# Tuning a nanobody against a URI domain protein

The surface this nanobody covers is a mostly helical patch where tryptophans and small hydrophobic residues lie among charged and polar ones, with a short stretch of strand and a loop completing the site. It belongs to a putative endonuclease containing a URI domain, from Alphaproteobacteria.

Target sequence: MEREKQGGWVYIMADRYRGTIYVGSTADLAFRMTQHRKGQGSKFCAEYGLTRLVWMELLPTMQEAMDQEKCVKRWRREWKFALIEKGNPNWCDLFDNILN

Starting nanobody (VHH, 120 residues): QVQLVESGGGLVQAGGSLRLSCAASGFTDGIILMGWYRQAPGKQRELVAAIDTGGGTQYADFVEGRFTISRGNAKNTVYLQMNSLSVEDTAVYYCATYVLLTPPRLRRYWGQGTQVTVSS

The two are predicted to dock like this:
């Protein structure tokens, strides 16, 4: 029986309200967000200043998170905006929420 | 109680047409997108087409204008009209729904799939 790492996160980074966005996935959201804040999360996020975490979701497995990332990444921009805005209409940085 | 029922698959000659249907039931609210994915043997499941509640659509590049997704009059029903089919379109086609729950969590549900086989 294998239970080392069962869940995975899908998340969206942004630079500003309805700005440039990046969809990613990770097994460890807090660690990954710390990397992003240091400019070490992705070349794209570092280059374009995507430092806000504007949406995230925990899925039961990392494979499901990777699959969901793949799907959401290709969504129309309006669909990604609606996803974010359902729970975060002002695109506030959610980083402090994940530390708790 | 959540249920997705696909129909309309089958065997068709190249150049032919099929219409797939999907009805979603048991969802109280929160469906934001419905769509179709497909999976050919040895390949990853890939988006074919999706539609939002306002009628906005997205198609995969390989569709090239041959397929049309539409909403039915019945709540949470979608169709995929598939024209000019080729052998490369042979796959299991899955209906998918995306639901946004409260607090906001994105959930994706799959149907059982319907086989589309295109013969030359």
């Amino acid at each position: 029986m294998e239970r080392e790492k069962q869940g995975g996160w899908v998340y969206i980074m942004a630079d500003r309200y309805r700005g440039t966005i990046y969809v990613g996935s990770t097994a460890d959201l807090a660690f990954r967000m710390t990397q992003h804040r240091k400019g070490q999360g992705s070349k794209f996020c570092a280059e374009y200043g995507l430092t806000r975490l504007v949406w995230m979701e925990l899925l039961p497995t990392m494979q499901e998170a990777m699959d969901q990332e793949k799907c959401v990444k290709r969504w129309r921009r309006e669909w990604k905006f609606a996803l974010i805005e359902k729970g975060n209409p002002n695109w506030c940085d959610l980083f402090d929420n994940i530390l708790n | 109680q959540v249920q997705l029922v696909e129909s309309g698959g089958g065997l068709v000659q190249a150049g032919g047409s099929l219409r797939l249907s999907c009805a979603a039931s048991g969802f109280t609210d929160g469906i934001i997108l419905m769509g179709w994915y497909r999976q050919a043997p040895g390949k990853q499941r890939e988006l074919v087409a999706a539609i939002d509640t306002g009628g906005g659509t997205q198609y995969a590049d390989f569709v090239e204008g041959r397929f049309t997704i539409s909403r039915g009059n019945a709540k949470n029903t979608v169709y995929l009209q598939m024209n000019s089919l080729s052998v490369e379109d042979t796959a299991v086609y899955y209906c998918a729904t995306y639901v946004l729950l409260t607090p906001p969590r994105l959930r994706r549900y799959w149907g059982q799939g319907t086989q589309v086989t295109v013969s030359s």

Numbering runs sequentially along each chain and does not follow an antibody scheme. All structures and outcomes here come from computation, with nothing measured at the bench. Each round makes a change to the current lead, meaning the best design so far.

## Round 1: R107E

Predicted affinity after R107E falls below that of the starting design, so the arginine stays. In the binder's CDR3, R107 forms a salt bridge with target E57. With glutamate there, the model cannot place the binder reliably. A plausible reason is that the change puts two negative charges close together, turning attraction into repulsion.

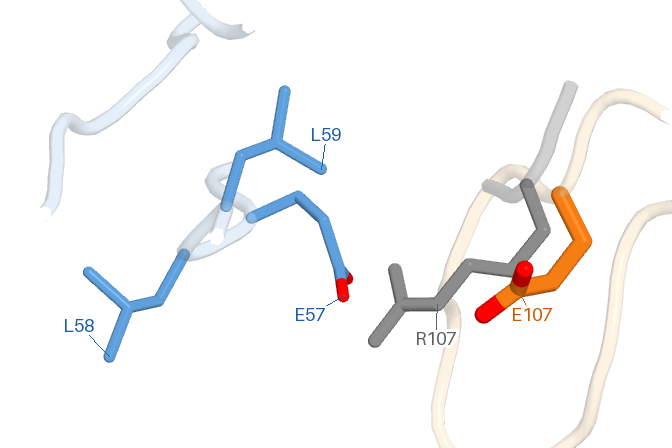
R107E near target E57, L58 and L59, with the old side chain in gray, the new one in orange and target residues in blue. Here and below, any dashes link polar atoms that lie close in one sampled model; the text goes by what most predictions agree on, which may be fewer bonds.

## Round 2: A50I

The binder with A50I roughly matches the current lead in predicted binding, and the change is not kept. Alanine at this CDR2 position rests against target W79, and so does isoleucine. The extra carbons seem to fit, but they reach no new partner.

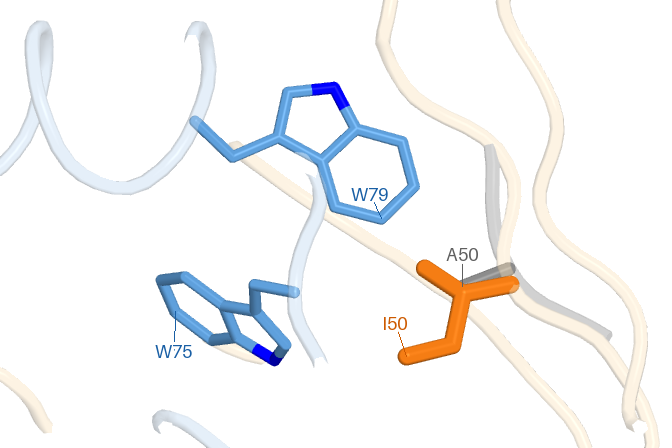
A50I beside target W75 and W79.

## Round 3: Y98L

Y98L is predicted to impair binding severely and is dropped. The CDR3 tyrosine lies against target W75, whereas the leucine variant yields no dependable model of the complex. Leucine is hydrophobic too, so the result suggests that the broad, flat shape of the ring matters.

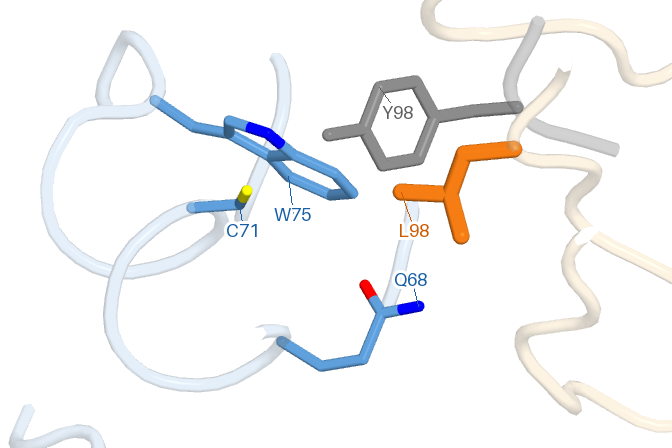
Y98L with target Q68, C71 and W75.

## Round 4: T57W

With T57W, computed affinity is about the same, and the current lead keeps its threonine. This CDR2 residue hydrogen bonds to target R76 through its own backbone, both before and after the change. A main-chain bond can survive a very different side chain, and the large indole adds no contact.

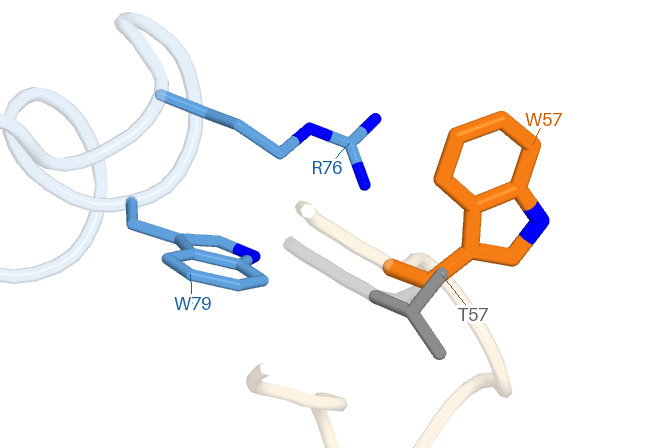
T57W near target R76 and W79.

## Round 5: L106V

For L106V, modelled binding deteriorates sharply, so leucine remains. L106 in CDR3 does two jobs: its backbone hydrogen bonds to target E57 and Q68, and it nestles against target Q68, W75 and L83. The valine variant has no trustworthy bound arrangement. Being shorter and branched next to the backbone, valine may fail to fill the space and may also disturb those bonds.

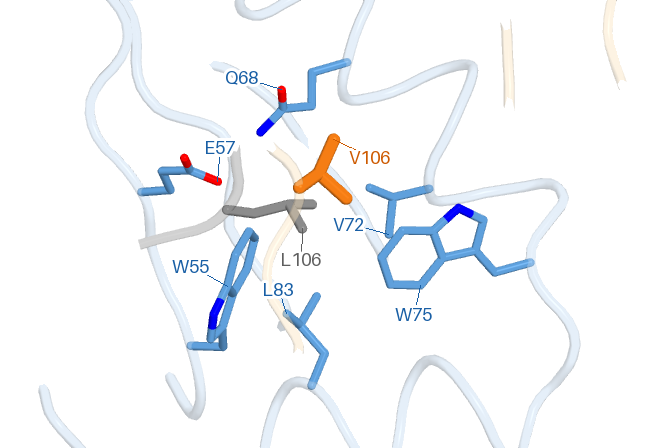
L106V among target W55, E57, Q68, V72, W75 and L83.

## Round 6: Y98F

Predicted affinity after Y98F stands above that of the current lead, and this variant takes over. Without its hydroxyl, the CDR3 ring still meets target W75 and now touches target C71 too. Binder R108 also gains contact with target D67 and Q68, including a hydrogen bond to Q68. Burying a hydroxyl without a good partner is costly, so a plain ring may settle more easily here.

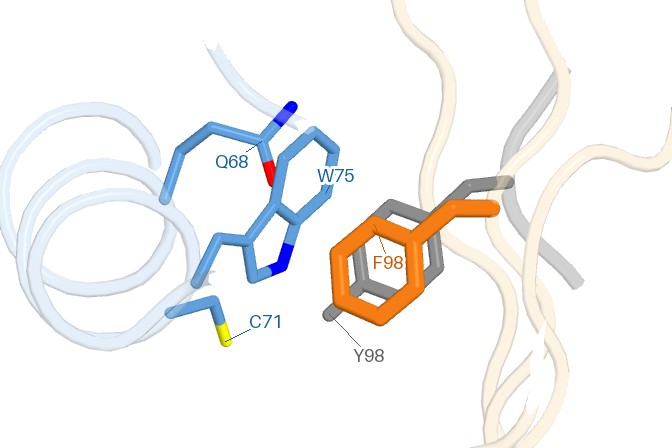
Y98F alongside target Q68, C71 and W75.

## Round 7: F98P

The binder with F98P is predicted to underperform the current lead by a wide margin and is discarded. The change removes the ring that touches target C71 and W75, and no reliable complex emerges. Proline offers little replacement surface and lacks a backbone NH, so it may also distort the base of CDR3.

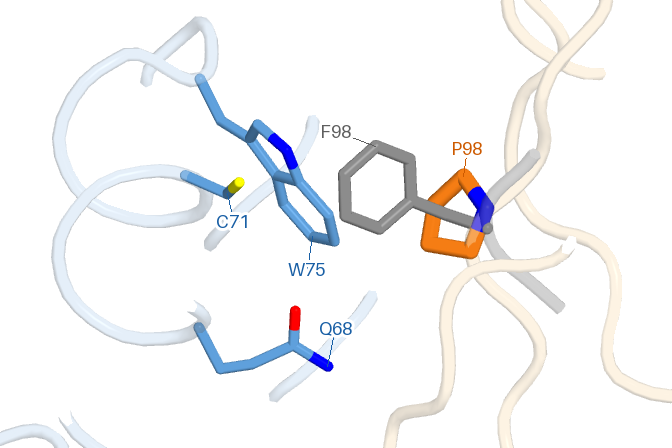
F98P with target Q68, C71 and W75.

## Round 8: I32F

I32F is expected to improve binding, and it joins Y98F in the current lead. Isoleucine at this CDR1 position reaches only target W75, while phenylalanine spans target W75, W79 and A82. The larger ring probably covers this hydrophobic patch more fully. The gain comes even though binder P104 loses contact with target K86 and binder R107 loses its salt bridge to target E57, so that bridge appears dispensable.

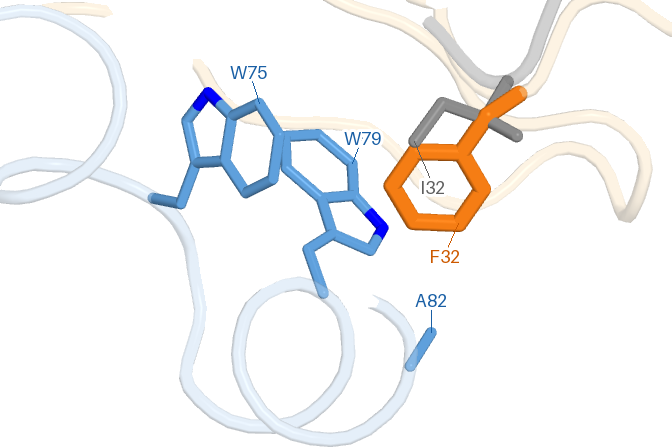
I32F beside target W75, W79 and A82.

## Round 9: L33M

With L33M, computed affinity is lower than that of the current lead, which stays as it is. Both side chains at this CDR1 position touch target W75 and W79, so the contacts do not explain the drop. Methionine is longer and more flexible, and may be harder to accommodate.

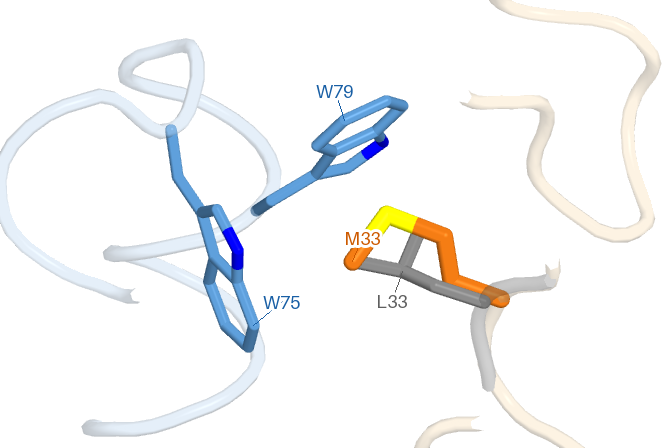
L33M next to target W75 and W79.

## Round 10: Q58F

For Q58F, predicted binding weakens, and the change is set aside. In the current lead, this CDR2 glutamine hydrogen bonds to the backbone of target R74 and lies along target W75, R76 and W79. Phenylalanine keeps the R76 and W79 contacts but loses W75 and the hydrogen bond. Hydrophobic bulk apparently cannot stand in for the amide.

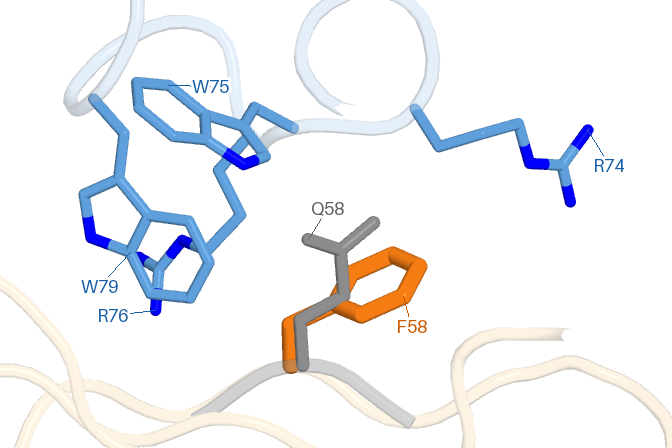
Q58F with target R74, W75, R76 and W79.

## Round 11: A50V

Modelled affinity after A50V is about level with that of the current lead, so alanine stays. Either residue touches target W79 from CDR2. Elsewhere, binder Y37, Q58 and R108 lose their packing against target C71, R76 and D67, respectively, at no clear net cost. As with isoleucine, extra size brings no evident benefit.

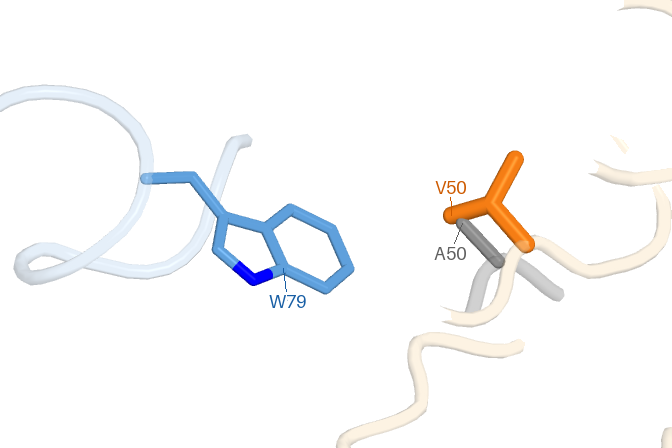
A50V beside target W79.

## Round 12: L33V

The binder with L33V is predicted to outbind the current lead, which now becomes I32F/L33V/Y98F. Valine gives up leucine's contact with target W75 and keeps the one with W79, while binder L100 in CDR3 gains a backbone hydrogen bond to target K86. One reading is that a compact residue next to binder F32 lets the loops seat better, even though it touches less of the target itself.

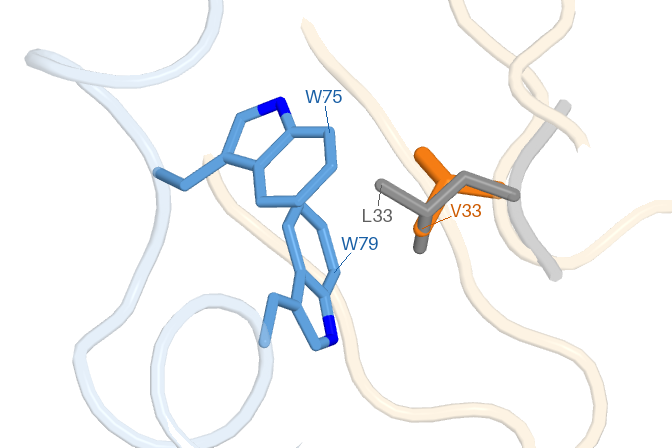
L33V near target W75 and W79.

## Round 13: Q58D

Q58D is expected to impair binding greatly and is not carried forward. The binder's glutamine now hydrogen bonds to the backbone of both target R74 and R76. Aspartate loses these bonds and the contact with target W75, though it still touches R76 and W79. It is shorter and cannot ordinarily donate a hydrogen bond, which likely makes it a poor partner for backbone carbonyls.

CDR3 is affected as well. Binder L100 loses its bond to target K86, and binder P103 leaves target K86 and G87, with binder P104 picking up G87.

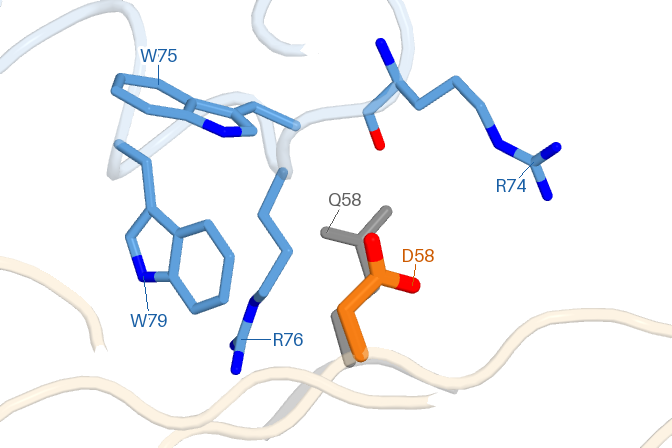
Q58D alongside target R74, W75, R76 and W79.

## Round 14: P104N

With P104N, predicted affinity is diminished, so the current lead keeps proline. This CDR3 residue sits against target W55 and M56 on the strand, and its backbone hydrogen bonds to W55. Asparagine trades all that for a bond to the M56 backbone.

Binder P103 gains a backbone bond to target W55, binder F32 exchanges target W79 for L83, and binder L100 loses its bond to target K86. The new bonds seemingly do not repay the loss of proline's packing and rigidity.

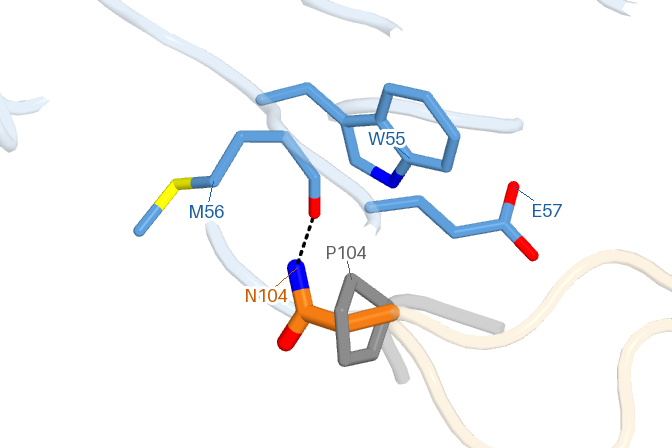
P104N by target W55, M56 and E57.

## Round 15: G56S

For G56S, computed binding is essentially unchanged, and glycine stays. Both residues only graze target R76 and W79 from CDR2. At the rim of the interface, a small added hydroxyl probably has little to engage.

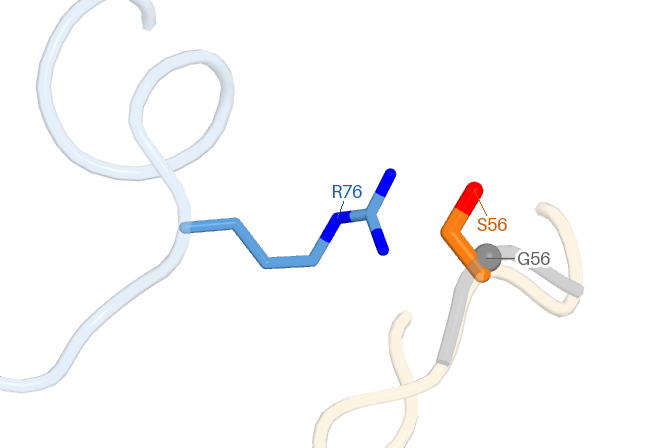
G56S near target R76.

## Round 16: V33K

Predicted affinity after V33K stands far below that of the current lead, so valine is retained. The CDR1 valine leans on target W79, while the lysine variant cannot be positioned with any confidence. A long, charged side chain would probably be both crowded and poorly hydrated in this hydrophobic spot.

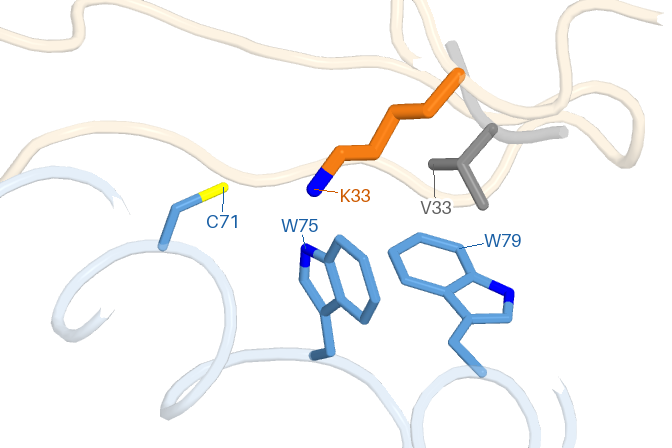
V33K with target C71, W75 and W79.

## Round 17: F98I

The binder with F98I falls far short of the current lead in modelled binding and is dropped. Isoleucine still touches target W75 but no longer reaches C71. Binder Y37 also loses target C71, binder Q58 loses its packing against target R76, and binder L100 loses its bond to target K86. Together with the leucine and proline results, this points to a need for an aromatic ring at this CDR3 position.

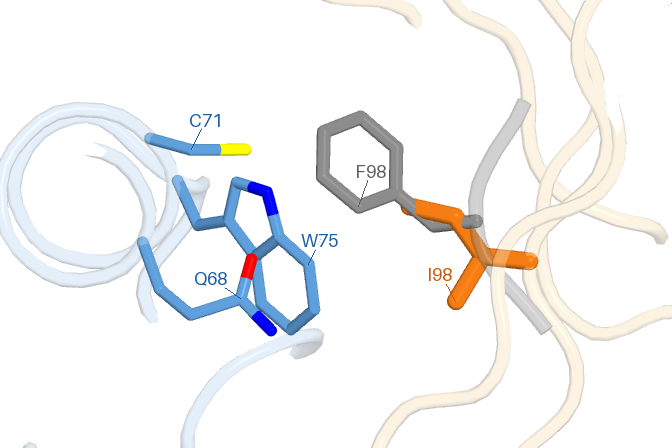
F98I beside target Q68, C71 and W75.

## Round 18: R108T

R108T is predicted to impair binding, so arginine remains. From CDR3, it stretches across target D67, Q68 and C71 and hydrogen bonds to Q68. Threonine keeps only a hydrogen bond to Q68, which suggests that arginine's length matters.

Binder L100 also loses its bond to target K86, and binder P103 leaves target K86 and G87. Binder P104 gains target G87 and binder R107 regains its salt bridge to target E57, but these evidently do not compensate.

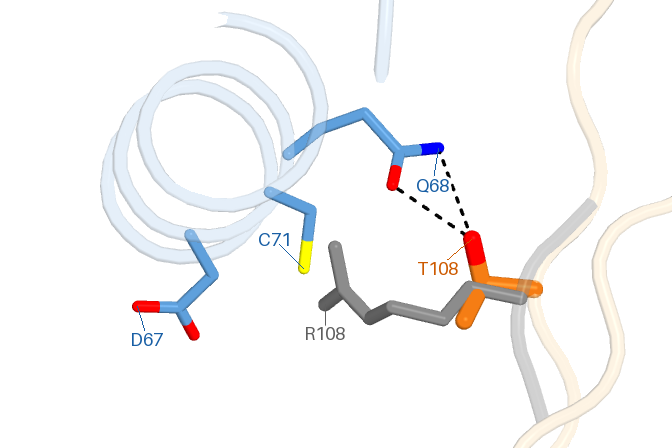
R108T alongside target D67, Q68 and C71.

## Round 19: F32N

With F32N, computed affinity is greatly diminished, and the current lead stands. The CDR1 ring covers target W75, W79 and A82, whereas asparagine makes no consistent contact with the target. Binder L100 loses its bond to target K86, and binder P104 replaces P103 against target K86 and G87. A small polar amide is probably ill suited to covering this nonpolar patch.

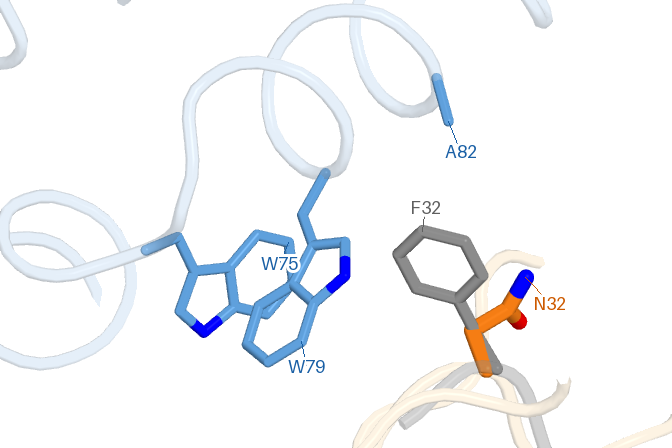
F32N near target W75, W79 and A82.

## What this target wants from a binder

The best design of the series is I32F/L33V/Y98F. It has a confidently modelled interface and is predicted to bind far better than the start.

Final sequence: QVQLVESGGGLVQAGGSLRLSCAASGFTDGIFVMGWYRQAPGKQRELVAAIDTGGGTQYADFVEGRFTISRGNAKNTVYLQMNSLSVEDTAVYYCATFVLLTPPRLRRYWGQGTQVTVSS

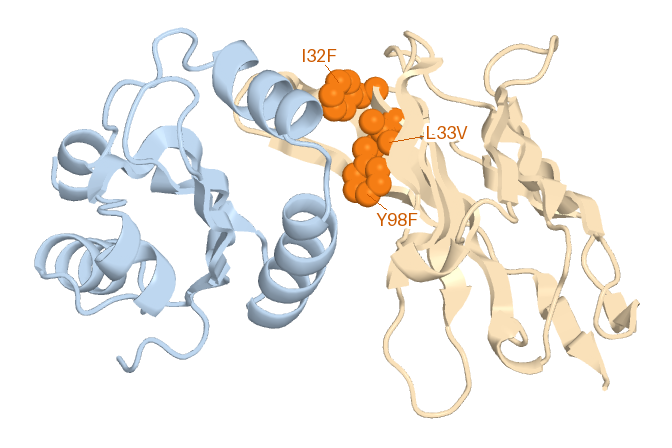
The whole final complex, with the target in pale blue, the binder in pale orange and the side chains of I32F/L33V/Y98F as orange spheres.

The predictions favor well-fitted hydrophobic cover around target W75 and W79. On the binder, that means phenylalanine at 32, a compact valine at 33, phenylalanine at 98 reaching target C71, and leucine at 106 reaching target Q68 and L83. Around this core, they favor glutamine at 58 to bond with the target backbone, proline at 104 against the target strand, and a long arginine at 108 along the target helix. Binder positions 50, 56 and 57 tolerate the changes tried but gain nothing from them.

The largest predicted losses come from giving up the ring at binder position 98, shortening 106 to valine, or placing asparagine at 32, lysine at 33 or aspartate at 58. Methionine at 33, phenylalanine at 58, asparagine at 104, glutamate at 107 and threonine at 108 cost less in the predictions, but are also best avoided.